# Tuning a helical minibinder against a LacI-type protein

The starting design is a 72-residue, three-helix minibinder that lies across an HTH lacI-type domain-containing protein.

Starting design: DRDREFRRLLEELADLLASWLRRGVISERTIEFFMEELRQLFRYLGFPDEVYAEALIEQVYEFRDDSRFRNQ

Target: MATIKDIAQRAGVSVSTASRALNDNPRISQATRLKVKRVASELNYQPNYNAQNLTRGESNMVGLVFPVTSDTAPANPFHIDLMRGISSALKPLQYEMVVAIAPNPQELLASVKSMVTQSKIHNFLVFYTMANDPVTAYLRKNGLNFVVIGRPTAQHHDRFVDNDNVKAGQVATEQLLTRHGARHPLFIESGDNWTYELARRDGYRQCMTAHRLPALTWAASRDTGISQFLDHHPEVDGIVCADDILYGRLNRDLQRYDLPTVCFNNSRLMGMLLHESERVDLQPRELGRAAVELLFNSRKDHQLVDFRIYD

Backbone model:
Amino acid sequence: MATIKDIAQRAGVSVSTASRALNDNPRISQATRLKVKRVASELNYQPNYNAQNLTRGESNMVGLVFPVTSDTAPANPFHIDLMRGISSALKPLQYEMVVAIAPNPQELLASVKSMVTQSKIHNFLVFYTMANDPVTAYLRKNGLNFVVIGRPTAQHHDRFVDNDNVKAGQVATEQLLTRHGARHPLFIESGDNWTYELARRDGYRQCMTAHRLPALTWAASRDTGISQFLDHHPEVDGIVCADDILYGRLNRDLQRYDLPTVCFNNSRLMGMLLHESERVDLQPRELGRAAVELLFNSRKDHQLVDFRIYD
Amino acid sequence: DRDREFRRLLEELADLLASWLRRGVISERTIEFFMEELRQLFRYLGFPDEVYAEALIEQVYEFRDDSRFRNQ
């Protein structure tokens, strides 16, 4: 049976290049993509062999739907840990998850429709993106069983699991004010208006109001570079960063300011990659377990999962 | 010492992703989305992304295609 290593060897490319070419990575030349695909065809390579057995009646599968990305579709260590929690909770039920991920909304919806009609998947976990998300609209219209991961609007009464992100933002800010003596912490956000970021910002603002301190925010998508901003705001003496991937992208620029920082998510990978920061543990494995519980075994319309802060 | 622990973490991740790939939980396309973000993150942090990202993806496919695991 042909492997991707066999394809790479015959095509004269690395395994990574063969994988990128087979999956139409735009950074691989058209000539290389065609060559690799031709070799794969000659070797009768079958990348999704185990998925071929999903055409029976109702499957024992749960679809896990990732957000459509605008600029980046990160492998987020938070998502991997959440998937571990889902997988662990599904195992005793003899279910398995199947991931849907795509670079645009049309392709993502088409993938979900194929899961329903061809793979007979009737149970879904969906990352929340917006109030009128086409995937949740499709699932709701067709009476399919789903739970949202994140905080949907109440408009559709969708069941969900989430953290208390307002409280988390409040506690993260309080940590800087009381443990680090900060008086002018900056809230750093992506600027993409993710509901979890907005809730964390609201918690930050509530904490600042309670201490009678002015709030200050910086958004990666809207504002000048973070170094230029901080140079014009020398009063800033702490950072609450809405997301650890965002903090990772800013890490080099932020290091020279040596500001006490609290960021969200506490994965082992990010802990080894990020310079010293205090982290809010959102318990992604417990989120995954709670999502499965709500999907199959609960009459509740939502469940909130606790968080922890570590120094 | 920290480099050793980091490489062990990447090996654990490769084993997990390979298991999910064998079971049809994720696709090769999903792996490419995951690896592209990791490459970008390593670059932002000043890591040699080609060394770690190339090793990780090669290890994922080696673990998936290892004959000892095909019957799992």

Helix 1 runs from target Leu269 and Met272 to target Ile80 and Met83, and the following loop pairs its backbone with target Val99. Helix 2 passes target Phe66 and Ala75 on its way to Leu273, while helix 3 rests against the target's N-terminal helices. All structures and effects on binding described here come from calculation rather than experiment.

Each variant mutates the working design, meaning the best binder so far.

## E37M + L41I + L45F

Binder Glu37 lies against target Pro74 and Ala75 and pairs with Arg249. Binder Leu41 and Leu45 share target Leu273, the former also reaching Met270.

Predicted binding is stronger, and this becomes the working design. Met37 now covers target Ala75 to Pro77, Ile41 meets target Pro77, Ile245 and Met270, and Phe45 spreads over target Gly248, Asn251, Met270, Leu273 and Leu274. Broader packing probably outweighs the lost salt bridge, though the pose shifts and no single mutation can be credited.

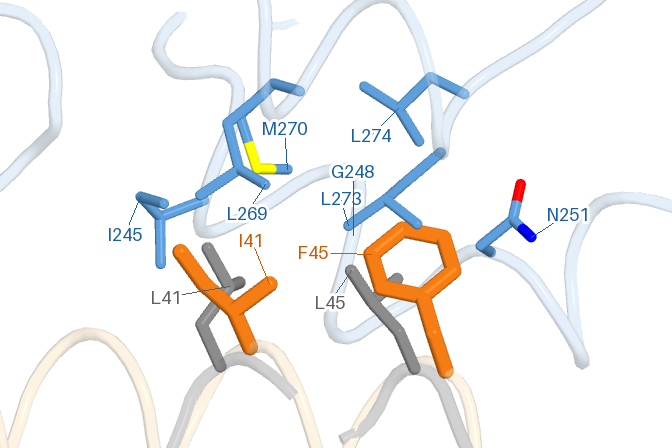
L45F and L41I near target Ile245, Met270 and Leu273, with old side chains gray, new ones orange and target residues blue. Only one of the repeated predictions is pictured each time, with dashes for its possible hydrogen bonds; the discussion ignores those that don't recur across predictions.

## L13D + F33Q

Binder Leu13 touches target Ile80, and binder Phe33 sits among target Phe66, Thr69, Ala75 and Ile101.

The calculation strongly disfavors the pair. Asp13 gains salt bridges to target Arg84 and Arg268 but approaches the like-charged Asp81, while Gln33 hardly reaches the ring's former partners. The ion pairs apparently cannot repay the lost hydrophobic packing.

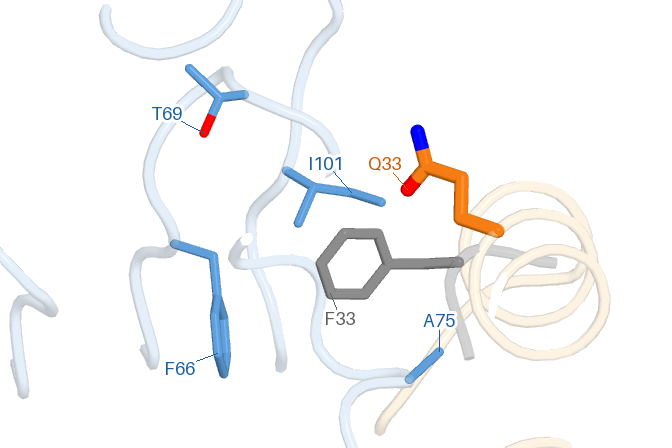
F33Q among target Phe66, Thr69, Ala75 and Ile101.

## E12L + L16F + R68L

Binder Glu12 pairs with target Arg268, Leu16 leans on target Arg84, and Arg68 has no lasting partner.

By the model, this variant is far less likely to bind. It cannot be placed reliably, so no new contacts explain the result. A lost salt bridge and crowding at binder position 16 are both possible causes.

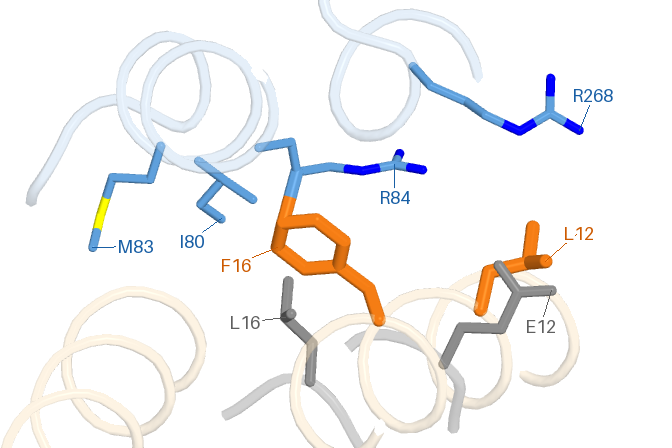
L16F and E12L with target Ile80, Met83, Arg84 and Arg268.

## L16K + R29Q + F45Y

Binder Leu16 contacts target Arg84, Arg29 meets target Ile101, Pro103 and Glu107, and Phe45 covers the patch around target Leu273.

The modelled interaction gets weaker. In a shifted pose, Lys16 only grazes target Arg84, Gln29 loses the salt bridge to target Glu107, and Tyr45 loses target Met270. Placing lysine beside arginine plausibly contributes.

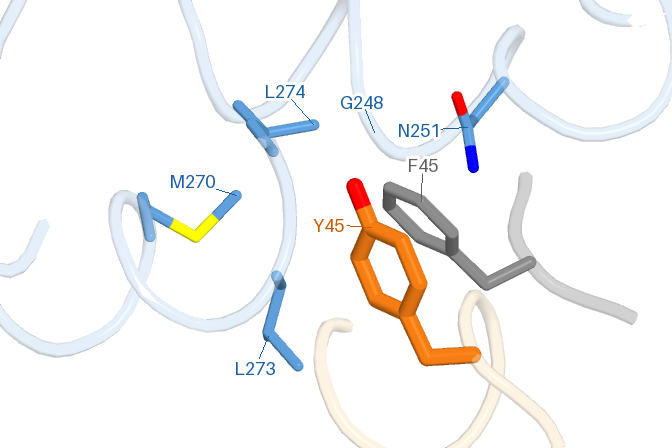
F45Y beside target Gly248, Asn251, Met270 and Leu273.

## F33E + F34G + Y44Q

Binder Phe33 and Phe34 share target Phe66 and Ala75, and Phe34 extends to target His79, Ile80 and Met83. Binder Tyr44 lies over target Gly248 and Arg249.

This combination is disfavored by the calculation. The binder moves and Gln44 hydrogen-bonds to target Asn251 and Arg252, but Glu33 and Gly34 make little contact. Removing the adjacent rings probably costs more than those bonds return.

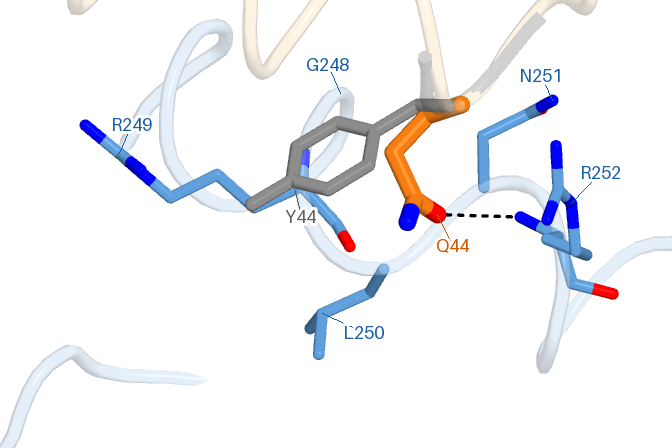
Y44Q near target Arg249, Asn251 and Arg252, with the old binder overlaid on the new pose.

## F6I + V25S

Binder Phe6 rests on target Leu269 and Leu273. In the loop, Val25 touches target Glu96 and Met97 and bonds to the backbone of target Val99.

Predicted binding is about the same, so neither mutation is kept. The pose shifts and Ile6 makes only glancing contact. Ser25 retains the backbone pairing and adds a hydrogen bond to the target Met97 backbone, perhaps compensating.

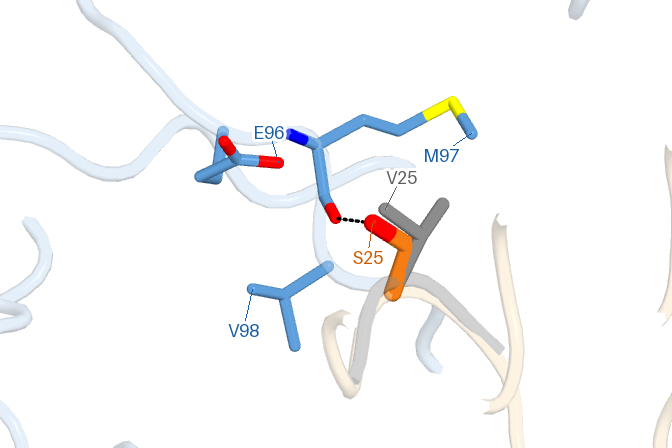
V25S beside target Glu96, Met97 and Val98, with the old binder overlaid on the new pose.

## R29Y + Q40F

Binder Arg29 lies along target Ile101 and Pro103 and pairs with Glu107, whereas binder Gln40 just brushes target Pro74.

The calculation has no clear preference, and the working design stands. With the binder repositioned, Tyr29 forms a backbone hydrogen bond with target Pro47 and Phe40 meets target Arg249. Gains and losses seem to balance.

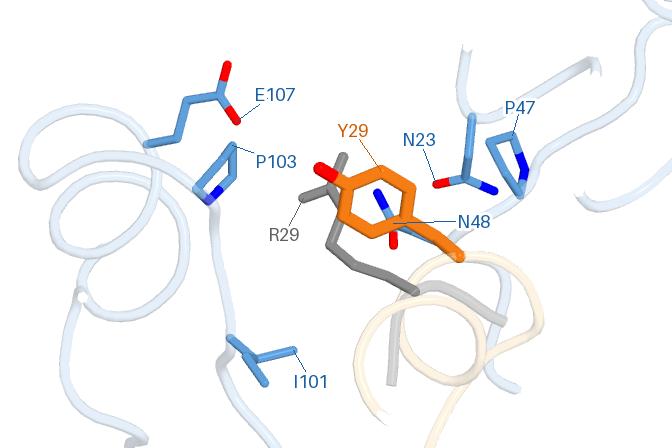
R29Y with target Pro47, Ile101 and Glu107, the old binder overlaid on the new pose.

## R2S + L13F

Binder Arg2 hydrogen-bonds to the backbone of target Met272, and Leu13 contacts target Ile80.

The modelled interaction is essentially unchanged, and neither mutation is retained. Ser2 loses contact as the pose shifts, and Phe13 settles on target Leu269. Binder position 13 appears to have room for another hydrophobic side chain.

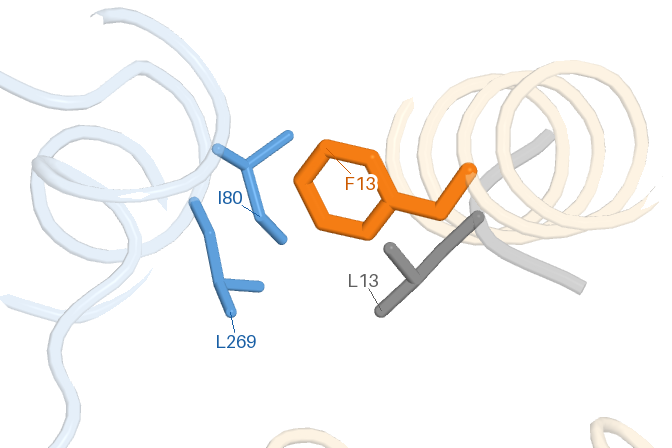
L13F with target Ile80 and Leu269.

## G24V + I41F + Q72W

Binder Gly24 skims target Val98, Ile41 nestles among target Pro77, Ile245 and Met270, and Gln72 makes no persistent contact.

Predicted binding is far weaker, with no dependable placement from which to read contacts. Phenylalanine may overfill the space at binder position 41, or valine may strain a turn that suits glycine.

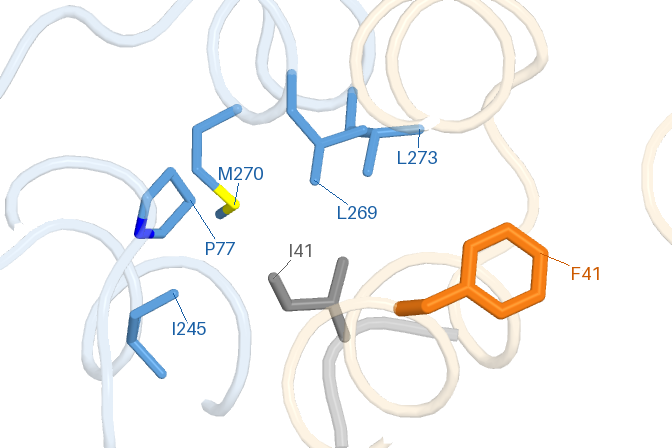
I41F among target Pro77, Ile245 and Met270, with the variant overlaid on the earlier pose.

## R29N + F45Q + Q72E

Binder Arg29 pairs with target Glu107, Phe45 spans target Gly248, Met270 and their neighbors, and Gln72 has no regular partner.

By the model, this variant is about as likely to bind, and it is not adopted. In a shifted pose, Asn29 hydrogen-bonds to target Asn48, Gln45 bonds to the target Gly248 backbone while touching Leu273, and Glu72 stays free. Polar bonds can apparently offset some lost packing here.

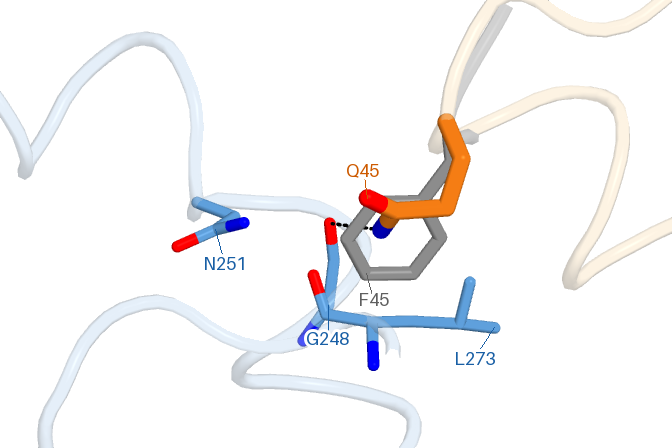
F45Q near target Gly248, Asn251 and Leu273, with the old binder overlaid on the new pose.

## W20Y + M37S + F45E

Binder Trp20 covers target Ile80, Met83, Arg84 and Met97. Met37 follows target Ala75 to Pro77, and Phe45 occupies the target Leu273 patch.

The calculation disfavors these mutations. The pose shifts, and Tyr20 keeps only the two methionines. Ser37 hydrogen-bonds to target Ala73 and Glu45 to target Asn251, probably too little to offset reduced packing at all three sites.

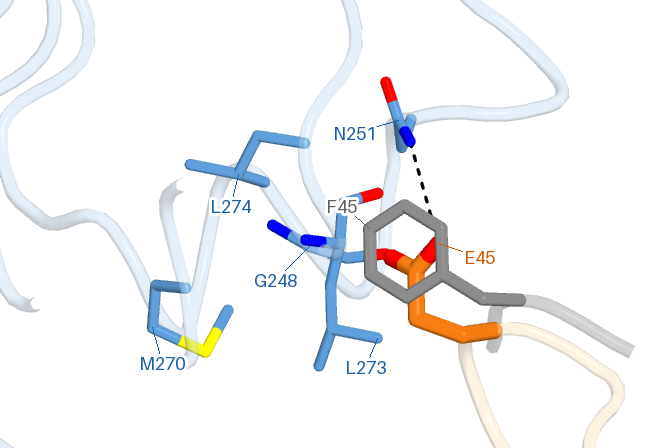
F45E beside target Asn251, Met270 and Leu273.

## L16Q + I26D

Binder Leu16 lies against target Arg84, and Ile26 against target Val99.

The modelled interaction gets much weaker, and the binder's position is too uncertain to assign contacts. One possibility is that a charge beside target Val99 unsettles the loop's backbone pairing.

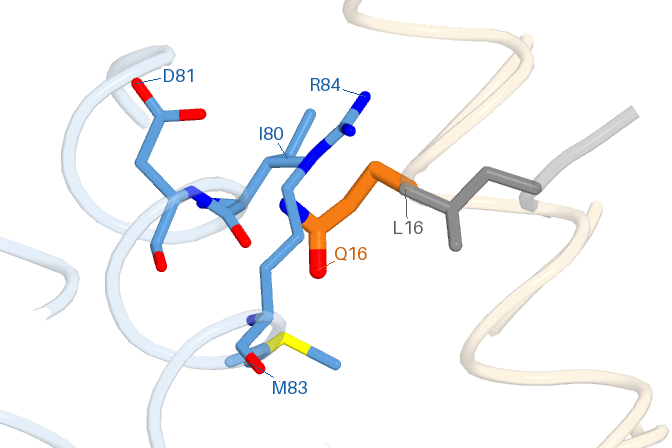
L16Q near target Ile80, Asp81 and Arg84, with the variant overlaid on the earlier pose.

## E12D + F47M

Binder Glu12 forms a salt bridge with target Arg268, and Phe47 touches target Leu273.

The pair is favored by the calculation and joins the working design. The shorter Asp12 lets go, but the pose shifts and binder Glu5 takes over the salt bridge. Met47 keeps target Leu273, and binder Met37 gains target Ile245. The mutated residues add no contacts themselves, so the benefit may come from reseating the binder.

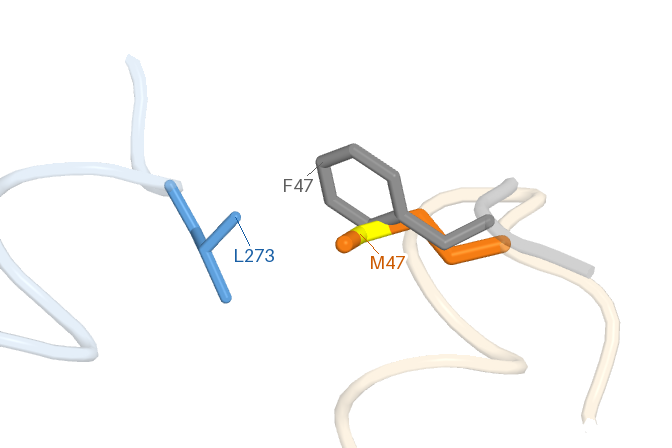
F47M beside target Leu273.

## L9A + T30I

Binder Leu9 sits against target Arg268, Leu269 and Met272, while Thr30 lightly contacts target Val99 and Ile101.

Predicted binding weakens. Ile30 engages both its neighbors more fully, but Ala9 loses target Leu269, and target Arg268 switches from binder Glu5 to Asp12. Thinner packing under helix 1 is a likely cause.

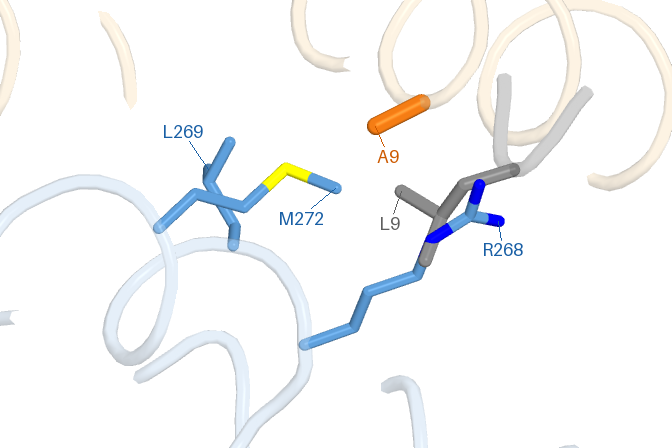
L9A with target Arg268, Leu269 and Met272.

## R2Y + F6I + F33Q

Binder Arg2 now only grazes target Met272, Phe6 covers target Leu269, Met272 and Leu273, and Phe33 spans target Phe66, Thr69, Ala75 and Ile101.

The model makes this variant less likely to bind. Tyr2 hydrogen-bonds to the target Met272 backbone, but Ile6 retains only that methionine and Gln33 only target Ile101. The lost aromatic contacts probably dominate.

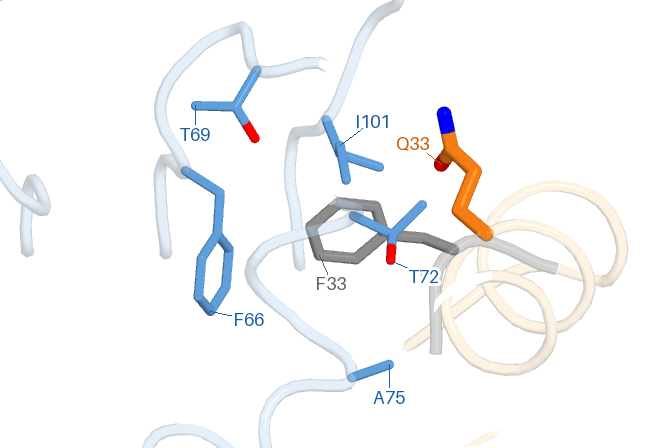
F33Q with target Phe66, Thr69, Thr72, Ala75 and Ile101.

## L16Q + F33Q

Binder Leu16 rests on target Arg84, and Phe33 fills the site beside target Phe66.

Here the modelled interaction weakens. Gln16 keeps target Arg84 and adds a hydrogen bond to it, whereas Gln33 again holds only target Ile101. That points to the missing ring, although neither mutation is tested alone.

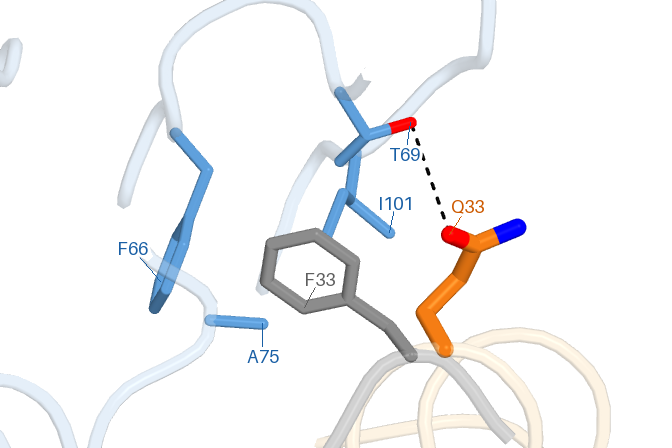
F33Q facing target Phe66, Thr69, Ala75 and Ile101.

## R2Y + F6I + L10A

Binder Arg2 and Leu10 make marginal contact with target Met272 and Leu269, respectively. Phe6 engages both, along with target Leu273.

This set is strongly disfavored by the calculation. Tyr2 and Ile6 both lean on target Met272, and Ala10 has no stable partner. These contacts hardly explain so large a drop. Since R2Y + F6I costs less when combined with F33Q, Leu10 may support the binder's own fold.

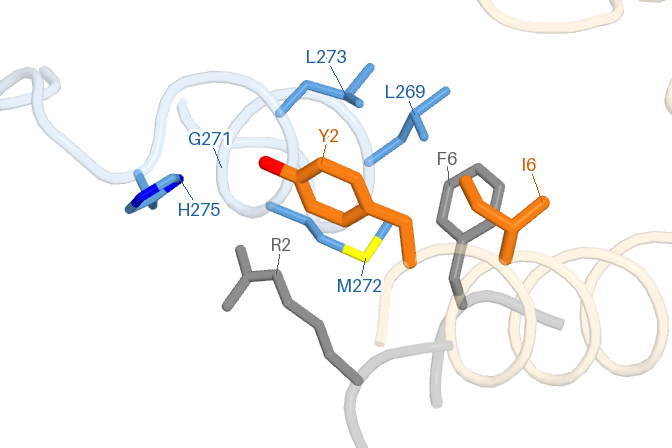
F6I and R2Y near target Leu269, Met272, Leu273 and His275.

## The resulting design and what the target wants

The best design overall carries E12D + E37M + L41I + L45F + F47M, and its predicted binding is far stronger than that of the start, with a confidently modelled interface.

Final design: DRDREFRRLLEDLADLLASWLRRGVISERTIEFFMEMLRQIFRYFGMPDEVYAEALIEQVYEFRDDSRFRNQ

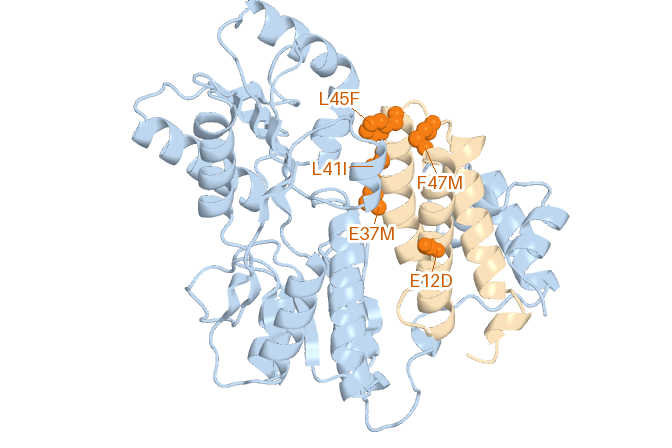
The whole final complex, with the target pale blue, the binder pale orange and side chains that differ from the start as orange spheres.

The predictions favor a broad hydrophobic face on helix 2. That means aromatic rings at binder positions 33 and 34 around target Phe66, methionine at 37 and isoleucine at 41 against target Pro77 and Ile245, and phenylalanine at 45 beside target Leu273, backed by methionine at 47. Glutamine at 45 is tolerated in one combination.

On helix 1 and its loop, they favor keeping Leu9 against target Leu269, its neighbor Leu10, a hydrophobic residue at 13, Leu16 and Trp20 around target Arg84, and Ile26 beside the backbone pairing with target Val99. An acidic partner for target Arg268 persists in every working design. Binder positions 2, 6, 25, 29 and 40 can accept some change.

The calculations generally disfavor trading central hydrophobic residues for small, polar or charged ones, even when hydrogen bonds or salt bridges appear, and variants with phenylalanine at 16 or 41 fare very poorly. Because the mutations always come in groups, each of these single-position preferences remains an inference.